# An antibody Fv against a Bacillaceae FeS cluster biogenesis protein

The surface covered by this antibody Fv comprised a short helix, neighbouring strands and several loops of the target, an FeS cluster biogenesis domain-containing protein from Bacillaceae. All structures and outcomes here came from a prediction model, and real binding may differ.

Target sequence: MKVTITKSAAEVLNKKIGDQQGYLKIQYVTEGLACGSGIPTLLFISSKDETKDVLFETSFRPVIVEKSQMINFDEDLTIDYSDSVNSFQLKSPQQIVNGRMSFIM

Starting Fv: VH: QVQLQESGPGLVKPSETLSLTCTVSGFSISYYFWSWIRQPPGKGLEWIGYIDGNGNSNFHSPLKSRVTISVDTSKNQFSLKLSSVTAADTAVYYCAKESLYYSSSRNILYALDYWGQGTLVTVSS VL: DIQMTQSPSSLSASVGDRVTITCRASENINNSLAWYQQKQGKAPKLLLYAADNLEDGVPSRFSGSGSGTDYTLTISSLQPEDFATYFCQHSSKSTSTFGQGTKLEIK

Computed backbone of the complex, before any changes:
């Protein structure tokens, strides 16, 4: 699994996070929907779980994903930001995984 | 330890496609942005475009319709194709690594900290 | 797109001289500017980033200053190895632009 952050996304994340300490996390939430459904969300959290979280290096800040949730994602993921809709996006080479991904601090 | 090396044909005919490959050692290509820059003989530097490890890219607007940049993470390489070349495309072509830097106001910027040695591509009949 | 204009285009100087090269952006770039040195027949080398920060291994005789649209590279006491062409660069999320260069020659 590989995660990249675009220059657009890094710029917006840097403005929102500044010099705060913490971790970027992609969390797939199944809201009582059918198996395999759910909504990826981008979080900025104060601590990681050393036993459950996997860390991925990027050109900006590392990104963590819960090990148990990795099966729900494509192998290659991109965190992007769309100026036209003013929203983060989660993409893979094959599809837009979430075109309007929330960022929660 | 870090080395970037351009390779490809040094002579290309007009209207054909210029094709170059940059081989990277010392860094995983997946974790950075990578640029192509060119310099016509005796002239200044012109940025062509960049790519990341998942193929996300942007290009210099005047060249955008003719430029393709691609990445092959298994070979730790990225490549440039420039279609429909003319004599104006004769230049030394450089590949380069981008690194992230912070300004004193905490803005981010990217600068080119490692460069290949450059390769001359001549467009001639 | 942001345009970067360097001055002068060329400059003659002697060893020991203080040299300044300027770079002007077409709009405020908030210190998002880098300086490069290129010796003849060689690839460019990063000297300064974020307008005034020296890259590792760059001699302290190099310094940068400026804000907004106007930026300056200074060499406080010119050495024989400093004769080269100098470029400024601004980069953004979508594009990157070099100045046209300043050639520094032996007087």
């Amino acid at each position: 699994m590989k995660v990249t952050i675009t220059k657009s996304a890094a710029e917006v994340l840097n403005k929102k996070i500044g010099d705060q300490q913490g971790y970027l996390k992609i969390q797939y939430v199944t809201e009582g929907l059918a198996c395999g459904s759910g909504i990826p969300t981008l979080l900025f959290i104060s601590s990681k779980d050393e036993t459950k979280d996997v860390l991925f290096e990027t050109s900006f800040r590392p990104v963590i994903v819960e090990k148990s949730q990795m099966i729900n994602f494509d192998e290659d993921l991109t965190i992007d930001y769309s100026d036209s809709v003013n929203s983060f996006q989660l993409k893979s080479p094959q599809q837009i995984v979430n075109g309007r991904m929330s960022f929660i601090m | 330890q870090v080395q970037l090396q351009e390779s490809g044909p040094g002579l290309v005919k007009p209207s054909e496609t210029l094709s170059l490959t940059c081989t990277v050692s010392g860094f995983s290509i997946s974790y950075y942005f990578w640029s192509w820059i060119r310099q016509p003989p005796g002239k200044g530097l012109e940025w062509i475009g960049y790519i990341d490890g998942n193929g996300n890219s942007n290009f210099h607007s005047p060249l955008k319709s003719r430029v393709t940049i691609s990445v092959d993470t298994s070979k730790n390489q990225f490549s440039l194709k420039l279609s429909s070349v003319t004599a104006a495309d004769t230049a030394v072509y450089y590949c380069a690594k981008e690194s992230l830097y912070y300004s004193s106001s905490r803005n981010i910027l990217y600068a080119l900290d490692y460069w290949g040695q450059g390769t001359l591509v001549t467009v001639s009949s | 797109d942001i345009q970067m204009t360097q001055s002068p285009s060329s400059l003659s100087a002697s060893v020991g001289d203080r040299v300044t090269i300027t770079c002007r952006a077409s709009e405020n770039i908030n210190n998002s500017l880098a300086w490069y040195q290129q010796k003849q027949g060689k690839a460019p080398k990063l000297l300064l980033y974020a307008a005034d920060n020296l890259e590792d291994g760059v001699p302290s005789r190099f310094s940068g200053s400026g804000s907004g649209t106007d930026y300056t590279l200074t060499i406080s006491s010119l050495q024989p190895e400093d004769f080269a062409t100098y470029f400024c660069q601004h980069s953004s999320k979508s594009t990157s632009t070099f100045g046209q260069g300043t050639k520094l020659e032996i007087k």

Numbering is sequential along each chain rather than following an antibody scheme. Binder residues carry a VH or VL label, and unlabelled residues belong to the target. Each round made a pair of substitutions in the template, the best design up to that point, and was compared with it.

## The target's N-terminal strand and helix

In round 1, the VH G53Y and VH Y110W variant's predicted affinity sank below the template's. In CDR-H2, VH G53 had hydrogen-bonded to target K2 through its backbone, whereas tyrosine lay against K2 and T4. The tryptophan in CDR-H3 kept the old contact with K7 and reached A10 and E11 too. However, VH N54 lost its hydrogen bond to K2, and VL K93 traded its salt bridge with E11 for a backbone hydrogen bond and packing. The larger rings may have cost more in polar contacts than they added in surface.

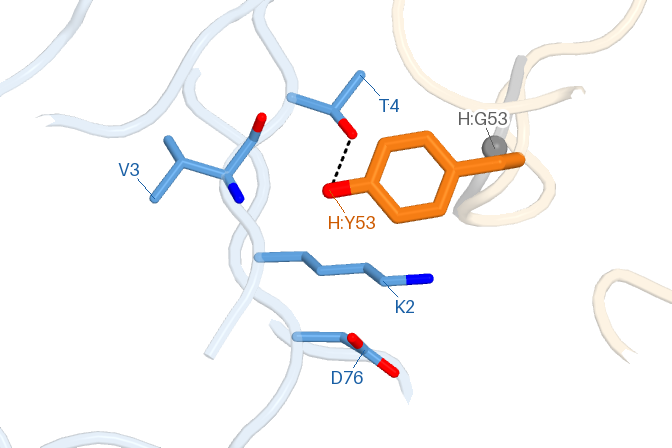
VH G53Y near target K2, V3, T4 and D76, with the old side chain in gray, the new one in orange and target residues in blue. Throughout, dashed lines are the polar contacts of just the one model drawn; some don't hold up in repeat predictions, and the text doesn't count them.

When VH Y102L and VH Y110L were applied in round 2, modelled binding weakened sharply. Within CDR-H3, VH Y102 had only grazed N14 and F60, while VH Y110 had rested against K7. The variant could not be placed reliably, so its contacts were unknown. An aromatic face suits the long aliphatic stem of lysine, and leucine may have been a poor stand-in.

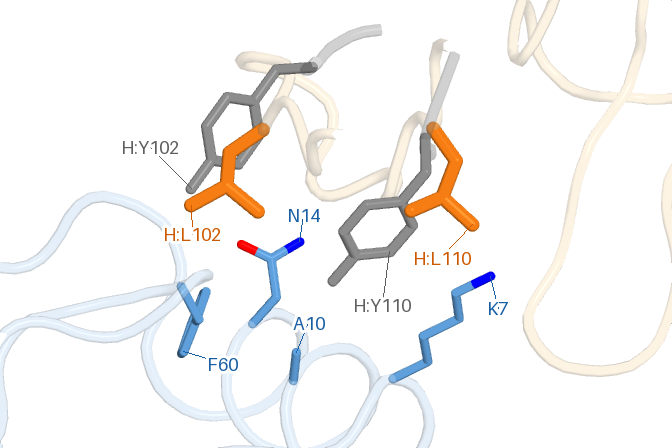
VH Y102L and VH Y110L near target K7, A10, N14 and F60.

Round 3 concerned VH F33E and VL S92W, which were predicted to hurt binding badly. VH F33 in CDR-H1 had covered T6, K7 and S59, and VL S92 in CDR-L3 had just brushed K7. No dependable pose emerged. Glutamate might seem a natural partner for K7, but it removed a ring that probably provided useful packing. Tryptophan may also have crowded the site.

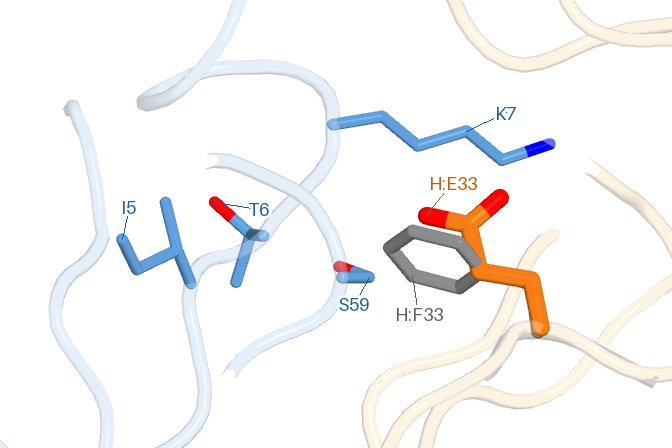
VH F33E near target I5, T6, K7 and S59, with the variant overlaid on the template's pose.

## The target's E57–F60 loop and helix face

In round 4, the VH S30T and VH Y31I variant's predicted affinity rose above the template's. In CDR-H1, threonine settled against K2, which serine had hardly reached. Tyrosine had contacted only E57, whereas isoleucine met both E57 and T58 and formed a backbone-to-backbone hydrogen bond with S59. The compact branched side chain may have let the two loops approach more closely. VH G53 lost its bond to K2, but the pair was carried forward as the new template.

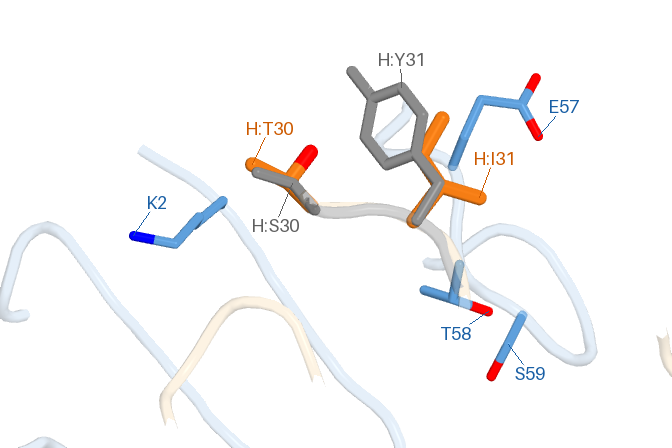
VH S30T and VH Y31I near target K2, E57, T58 and S59.

With VH Y50D and VH I108M in round 5, computed binding strengthened. In CDR-H2, tyrosine had simply leaned on K7, while aspartate formed a salt bridge to it, as VH E98 already did. The longer, flexible methionine in CDR-H3 kept isoleucine's contacts with A10 and N14 and extended to F60. VH G53 regained its bond to K2, although VH F33 lost contact with T6 and VH N54 its bond to T78. Charge pairing, added hydrophobic contact or both could explain the gain. This variant became the template.

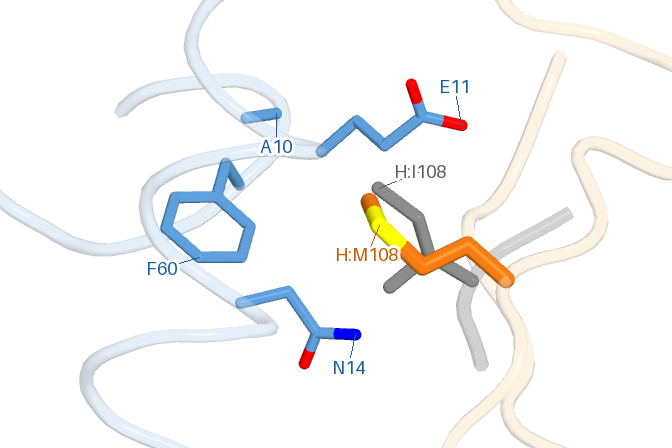
VH I108M near target A10, E11, N14 and F60.

Round 6 brought VH D50Y and VH Y102R, which were expected to harm binding greatly. Restoring tyrosine turned the K7 salt bridge back into plain packing. Unlike the loosely engaged VH Y102, arginine hydrogen-bonded to the G18 backbone, but it sat near the like charge of R61. Meanwhile VH R106 lost its own bond to G18 and its contact with D19. The missing salt bridge, repulsion and competition between the binder's arginines were all plausible costs.

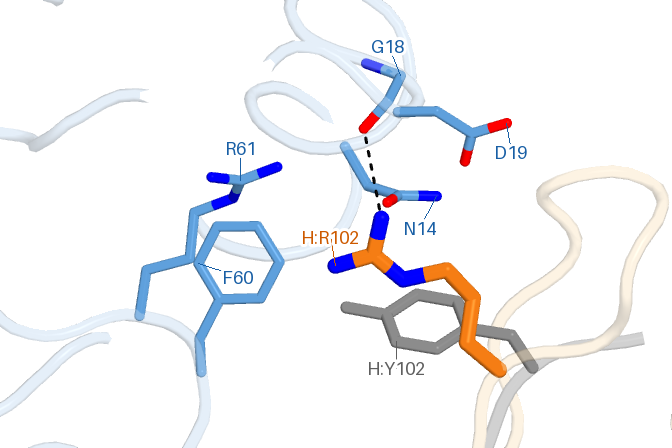
VH Y102R near target N14, G18, D19, F60 and R61.

## CDR-H3 and its neighbouring loops

In round 7, the VH G53Q and VH R106T variant's modelled affinity fell below the template's. Glutamine replaced glycine's backbone bond to K2 with side-chain contact to K2 and T4, and VH T30 came away from K2. In CDR-H3, VH R106 had hydrogen-bonded to N14 through its backbone, bonded to the G18 backbone and lain along G18 and D19. Threonine held no lasting contact, presumably being too short. VH Y102 moved against F60, which evidently did not compensate.

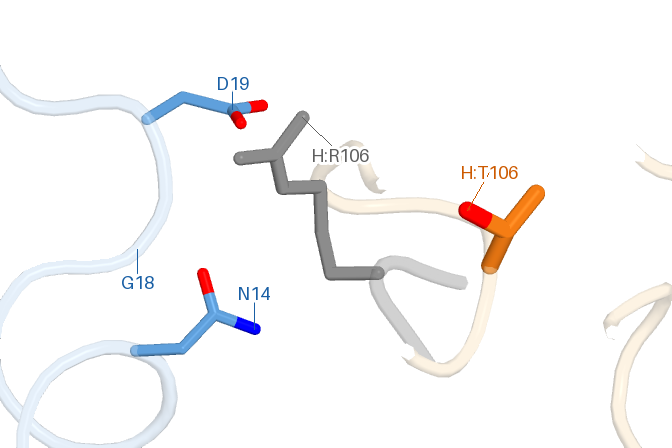
VH R106T near target N14, G18 and D19.

When VH F33I and VH Y102W were applied in round 8, predicted binding weakened. Isoleucine touched K7 and S59, just as phenylalanine had. Tryptophan turned tyrosine's glancing contacts into a hydrogen bond with N14 and packing against F60, and VH M108 also reached E11. These contacts did not explain the decline.

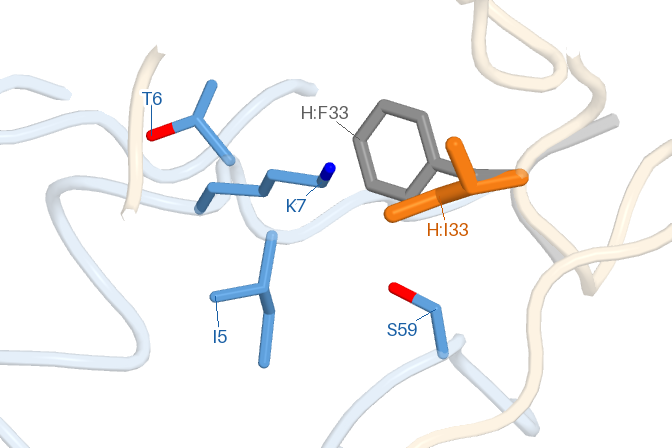
VH F33I near target I5, T6, K7 and S59.

Round 9 tested VH N58S and VH L100F, which hurt computed binding severely. VH N58 in CDR-H2 had skimmed K7, and serine made no stable contact. In CDR-H3, phenylalanine met F60 as leucine had. Elsewhere, VH D52 and VH N54 stopped packing against T4 and VH G53 lost its bond to K2, although VH N54 regained T78 and VH M108 reached E11. The bulkier ring may have shifted the Fv and loosened CDR-H2, though the serine could also have been responsible.

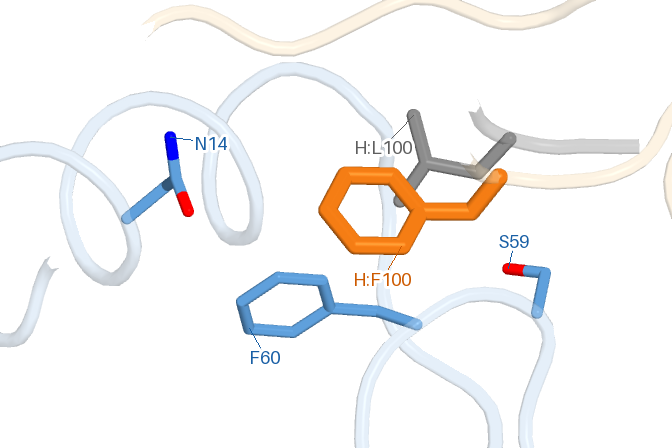
VH L100F near target N14, S59 and F60.

In round 10, the VH Y102D and VH R106I variant's expected affinity dropped far below the template's, and its pose was uncertain. Isoleucine lacked the reach and polar tip of the arginine that had engaged N14, G18 and D19. Aspartate put a charge where tyrosine had lightly touched N14 and the hydrophobic F60. Either could have unsettled CDR-H3.

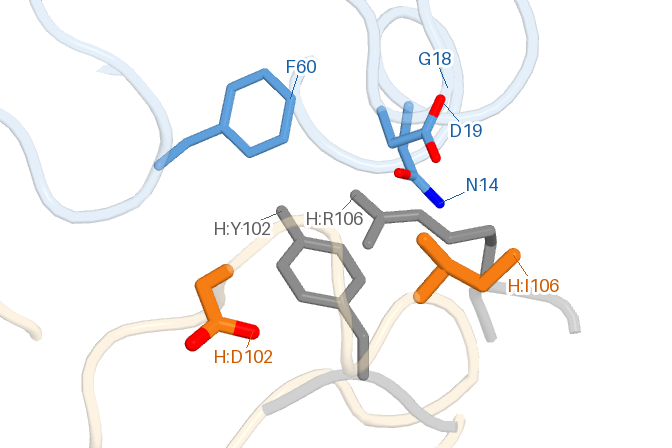
VH Y102D and VH R106I near target N14, G18, D19 and F60, with the variant overlaid on the template's pose.

## CDR-H2 and the residues around target K7

With VH D50S and VH D52G in round 11, modelled binding became much weaker. The aspartates had supplied a salt bridge to K7 and contact with T4, respectively. The Fv adopted a different pose, in which serine merely brushed target R100 and glycine had no consistent partner. This suggested that one or both aspartates helped to orient the binder.

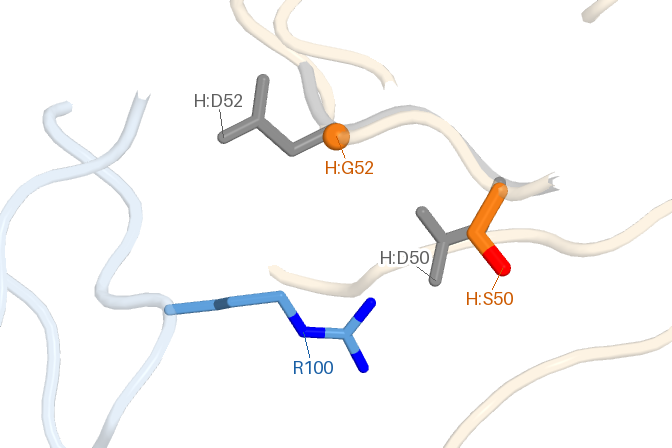
VH D50S and VH D52G with target R100, showing the template overlaid on the variant's pose.

Round 12 introduced VH N54Q and VL K93L, which were predicted to cost a great deal of affinity. Glutamine kept asparagine's bond to the L77 backbone and touched T4 and D76, but lost the T4 hydrogen bond and the K2 contact. In CDR-L3, VL K93 had lain against K7, S8 and E11 and formed salt bridges with E11 and D83. Leucine only touched E11. VH G53 also lost its K2 bond, while VH M108 gained E11. An uncharged side chain facing the acidic patch was a likely cause, perhaps compounded by glutamine's extra length.

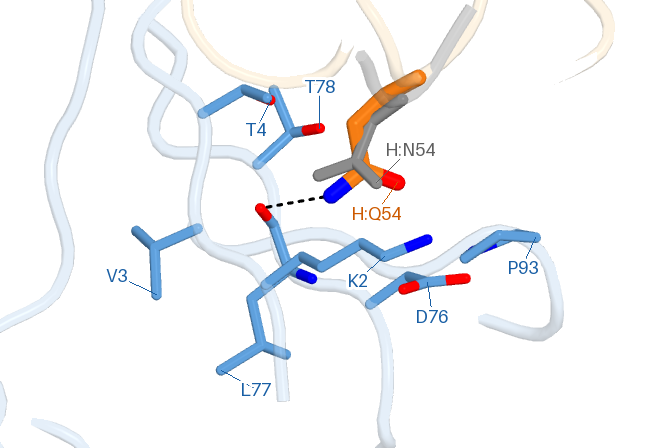
VH N54Q near target K2, V3, T4, D76, L77, T78 and P93.

In round 13, the VH F33R and VH D50N variant's computed affinity lay far below the template's, with no trustworthy pose. Arginine replaced the ring against K7 and S59 with a positive charge, and asparagine could not preserve the salt bridge to K7. Together they probably made the site inhospitable to a lysine.

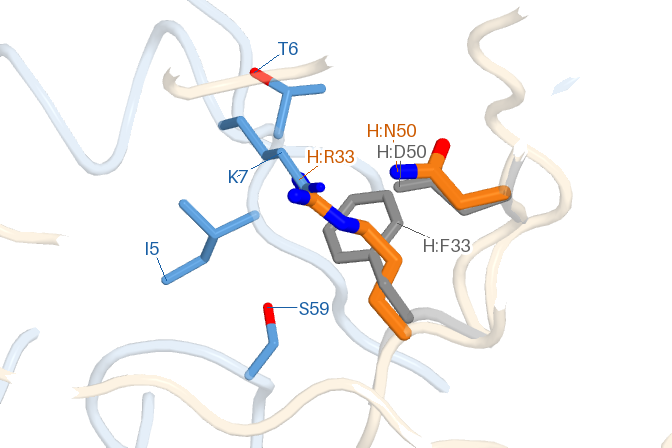
VH F33R and VH D50N near target I5, T6, K7 and S59, with the variant overlaid on the template's pose.

When VH I31Y and VH Y110V were applied in round 14, predicted binding weakened greatly and the Fv could not be positioned with confidence. The reversion removed the isoleucine that had fitted along E57, T58 and S59, and valine removed the ring beside K7. Because the starting design had docked with VH Y31, suspicion fell more on the small valine.

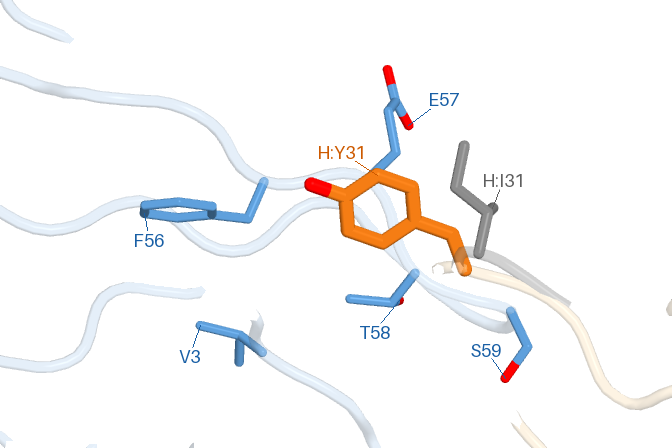
VH I31Y near target V3, F56, E57, T58 and S59, with the variant overlaid on the template's pose.

Round 15 involved VH N56S and VH L100K, which were expected to damage binding heavily. VH N56 in CDR-H2 had hydrogen-bonded to T4 and T78 and touched T6, while VH L100 had rested on F60. The model found no convincing arrangement. Serine may have been too short to bridge the threonines, and lysine brought a charge to a hydrophobic contact.

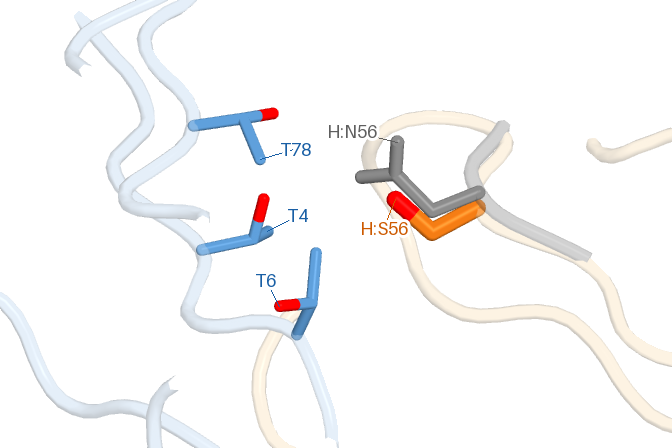
VH N56S near target T4, T6 and T78, with the variant overlaid on the template's pose.

In round 16, the VH D52S and VH Y110L variant's modelled affinity sank far below the template's, again without a reliable pose. VH D52 had sat against T4 and VH Y110 against K7. As in rounds 2 and 14, an aliphatic residue at VH position 110 accompanied the loss of a clear pose. That pointed to a need for the ring, although the substitution was never tested alone.

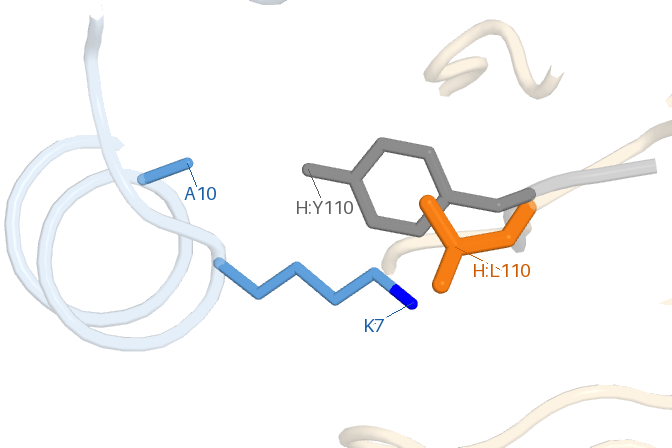
VH Y110L near target K7 and A10.

## The resulting interface

The best design was the round 5 template, carrying VH S30T, VH Y31I, VH Y50D and VH I108M. Its predicted binding was far better than the starting design's, and its interface was modelled with confidence.

Final Fv: VH: QVQLQESGPGLVKPSETLSLTCTVSGFSITIYFWSWIRQPPGKGLEWIGDIDGNGNSNFHSPLKSRVTISVDTSKNQFSLKLSSVTAADTAVYYCAKESLYYSSSRNMLYALDYWGQGTLVTVSS VL: DIQMTQSPSSLSASVGDRVTITCRASENINNSLAWYQQKQGKAPKLLLYAADNLEDGVPSRFSGSGSGTDYTLTISSLQPEDFATYFCQHSSKSTSTFGQGTKLEIK

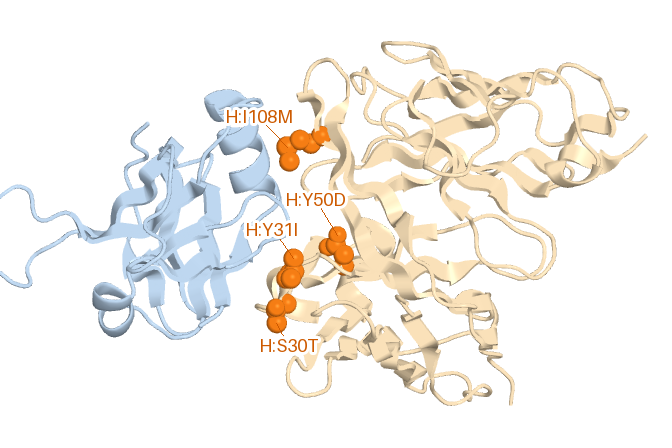
The final complex, with the target in pale blue, the binder in pale orange and side chains that differ from the start as orange spheres.

Because substitutions came in pairs, preferences at individual positions remained inferences. The predictions favored surrounding target K7 with acidic side chains at VH D50 and VH E98 and aromatic ones at VH F33 and VH Y110. The E57–F60 loop suited medium-sized hydrophobic residues: VH I31, VH L100 and VH M108. The target's strands suited compact, mostly polar partners: VH T30, VH D52, VH G53, VH N54 and VH N56. Long basic residues held the edges, with VH R106 at N14, G18 and D19, and VL K93 between E11 and D83.

The predictions argued against charge at VH positions 33, 100 and 102, aliphatic residues at VH 110, extra bulk at VH 53 and VH 100, and removing the charged partners of K7, E11 and D83. They favored close packing that preserved the polar network over simply adding larger side chains.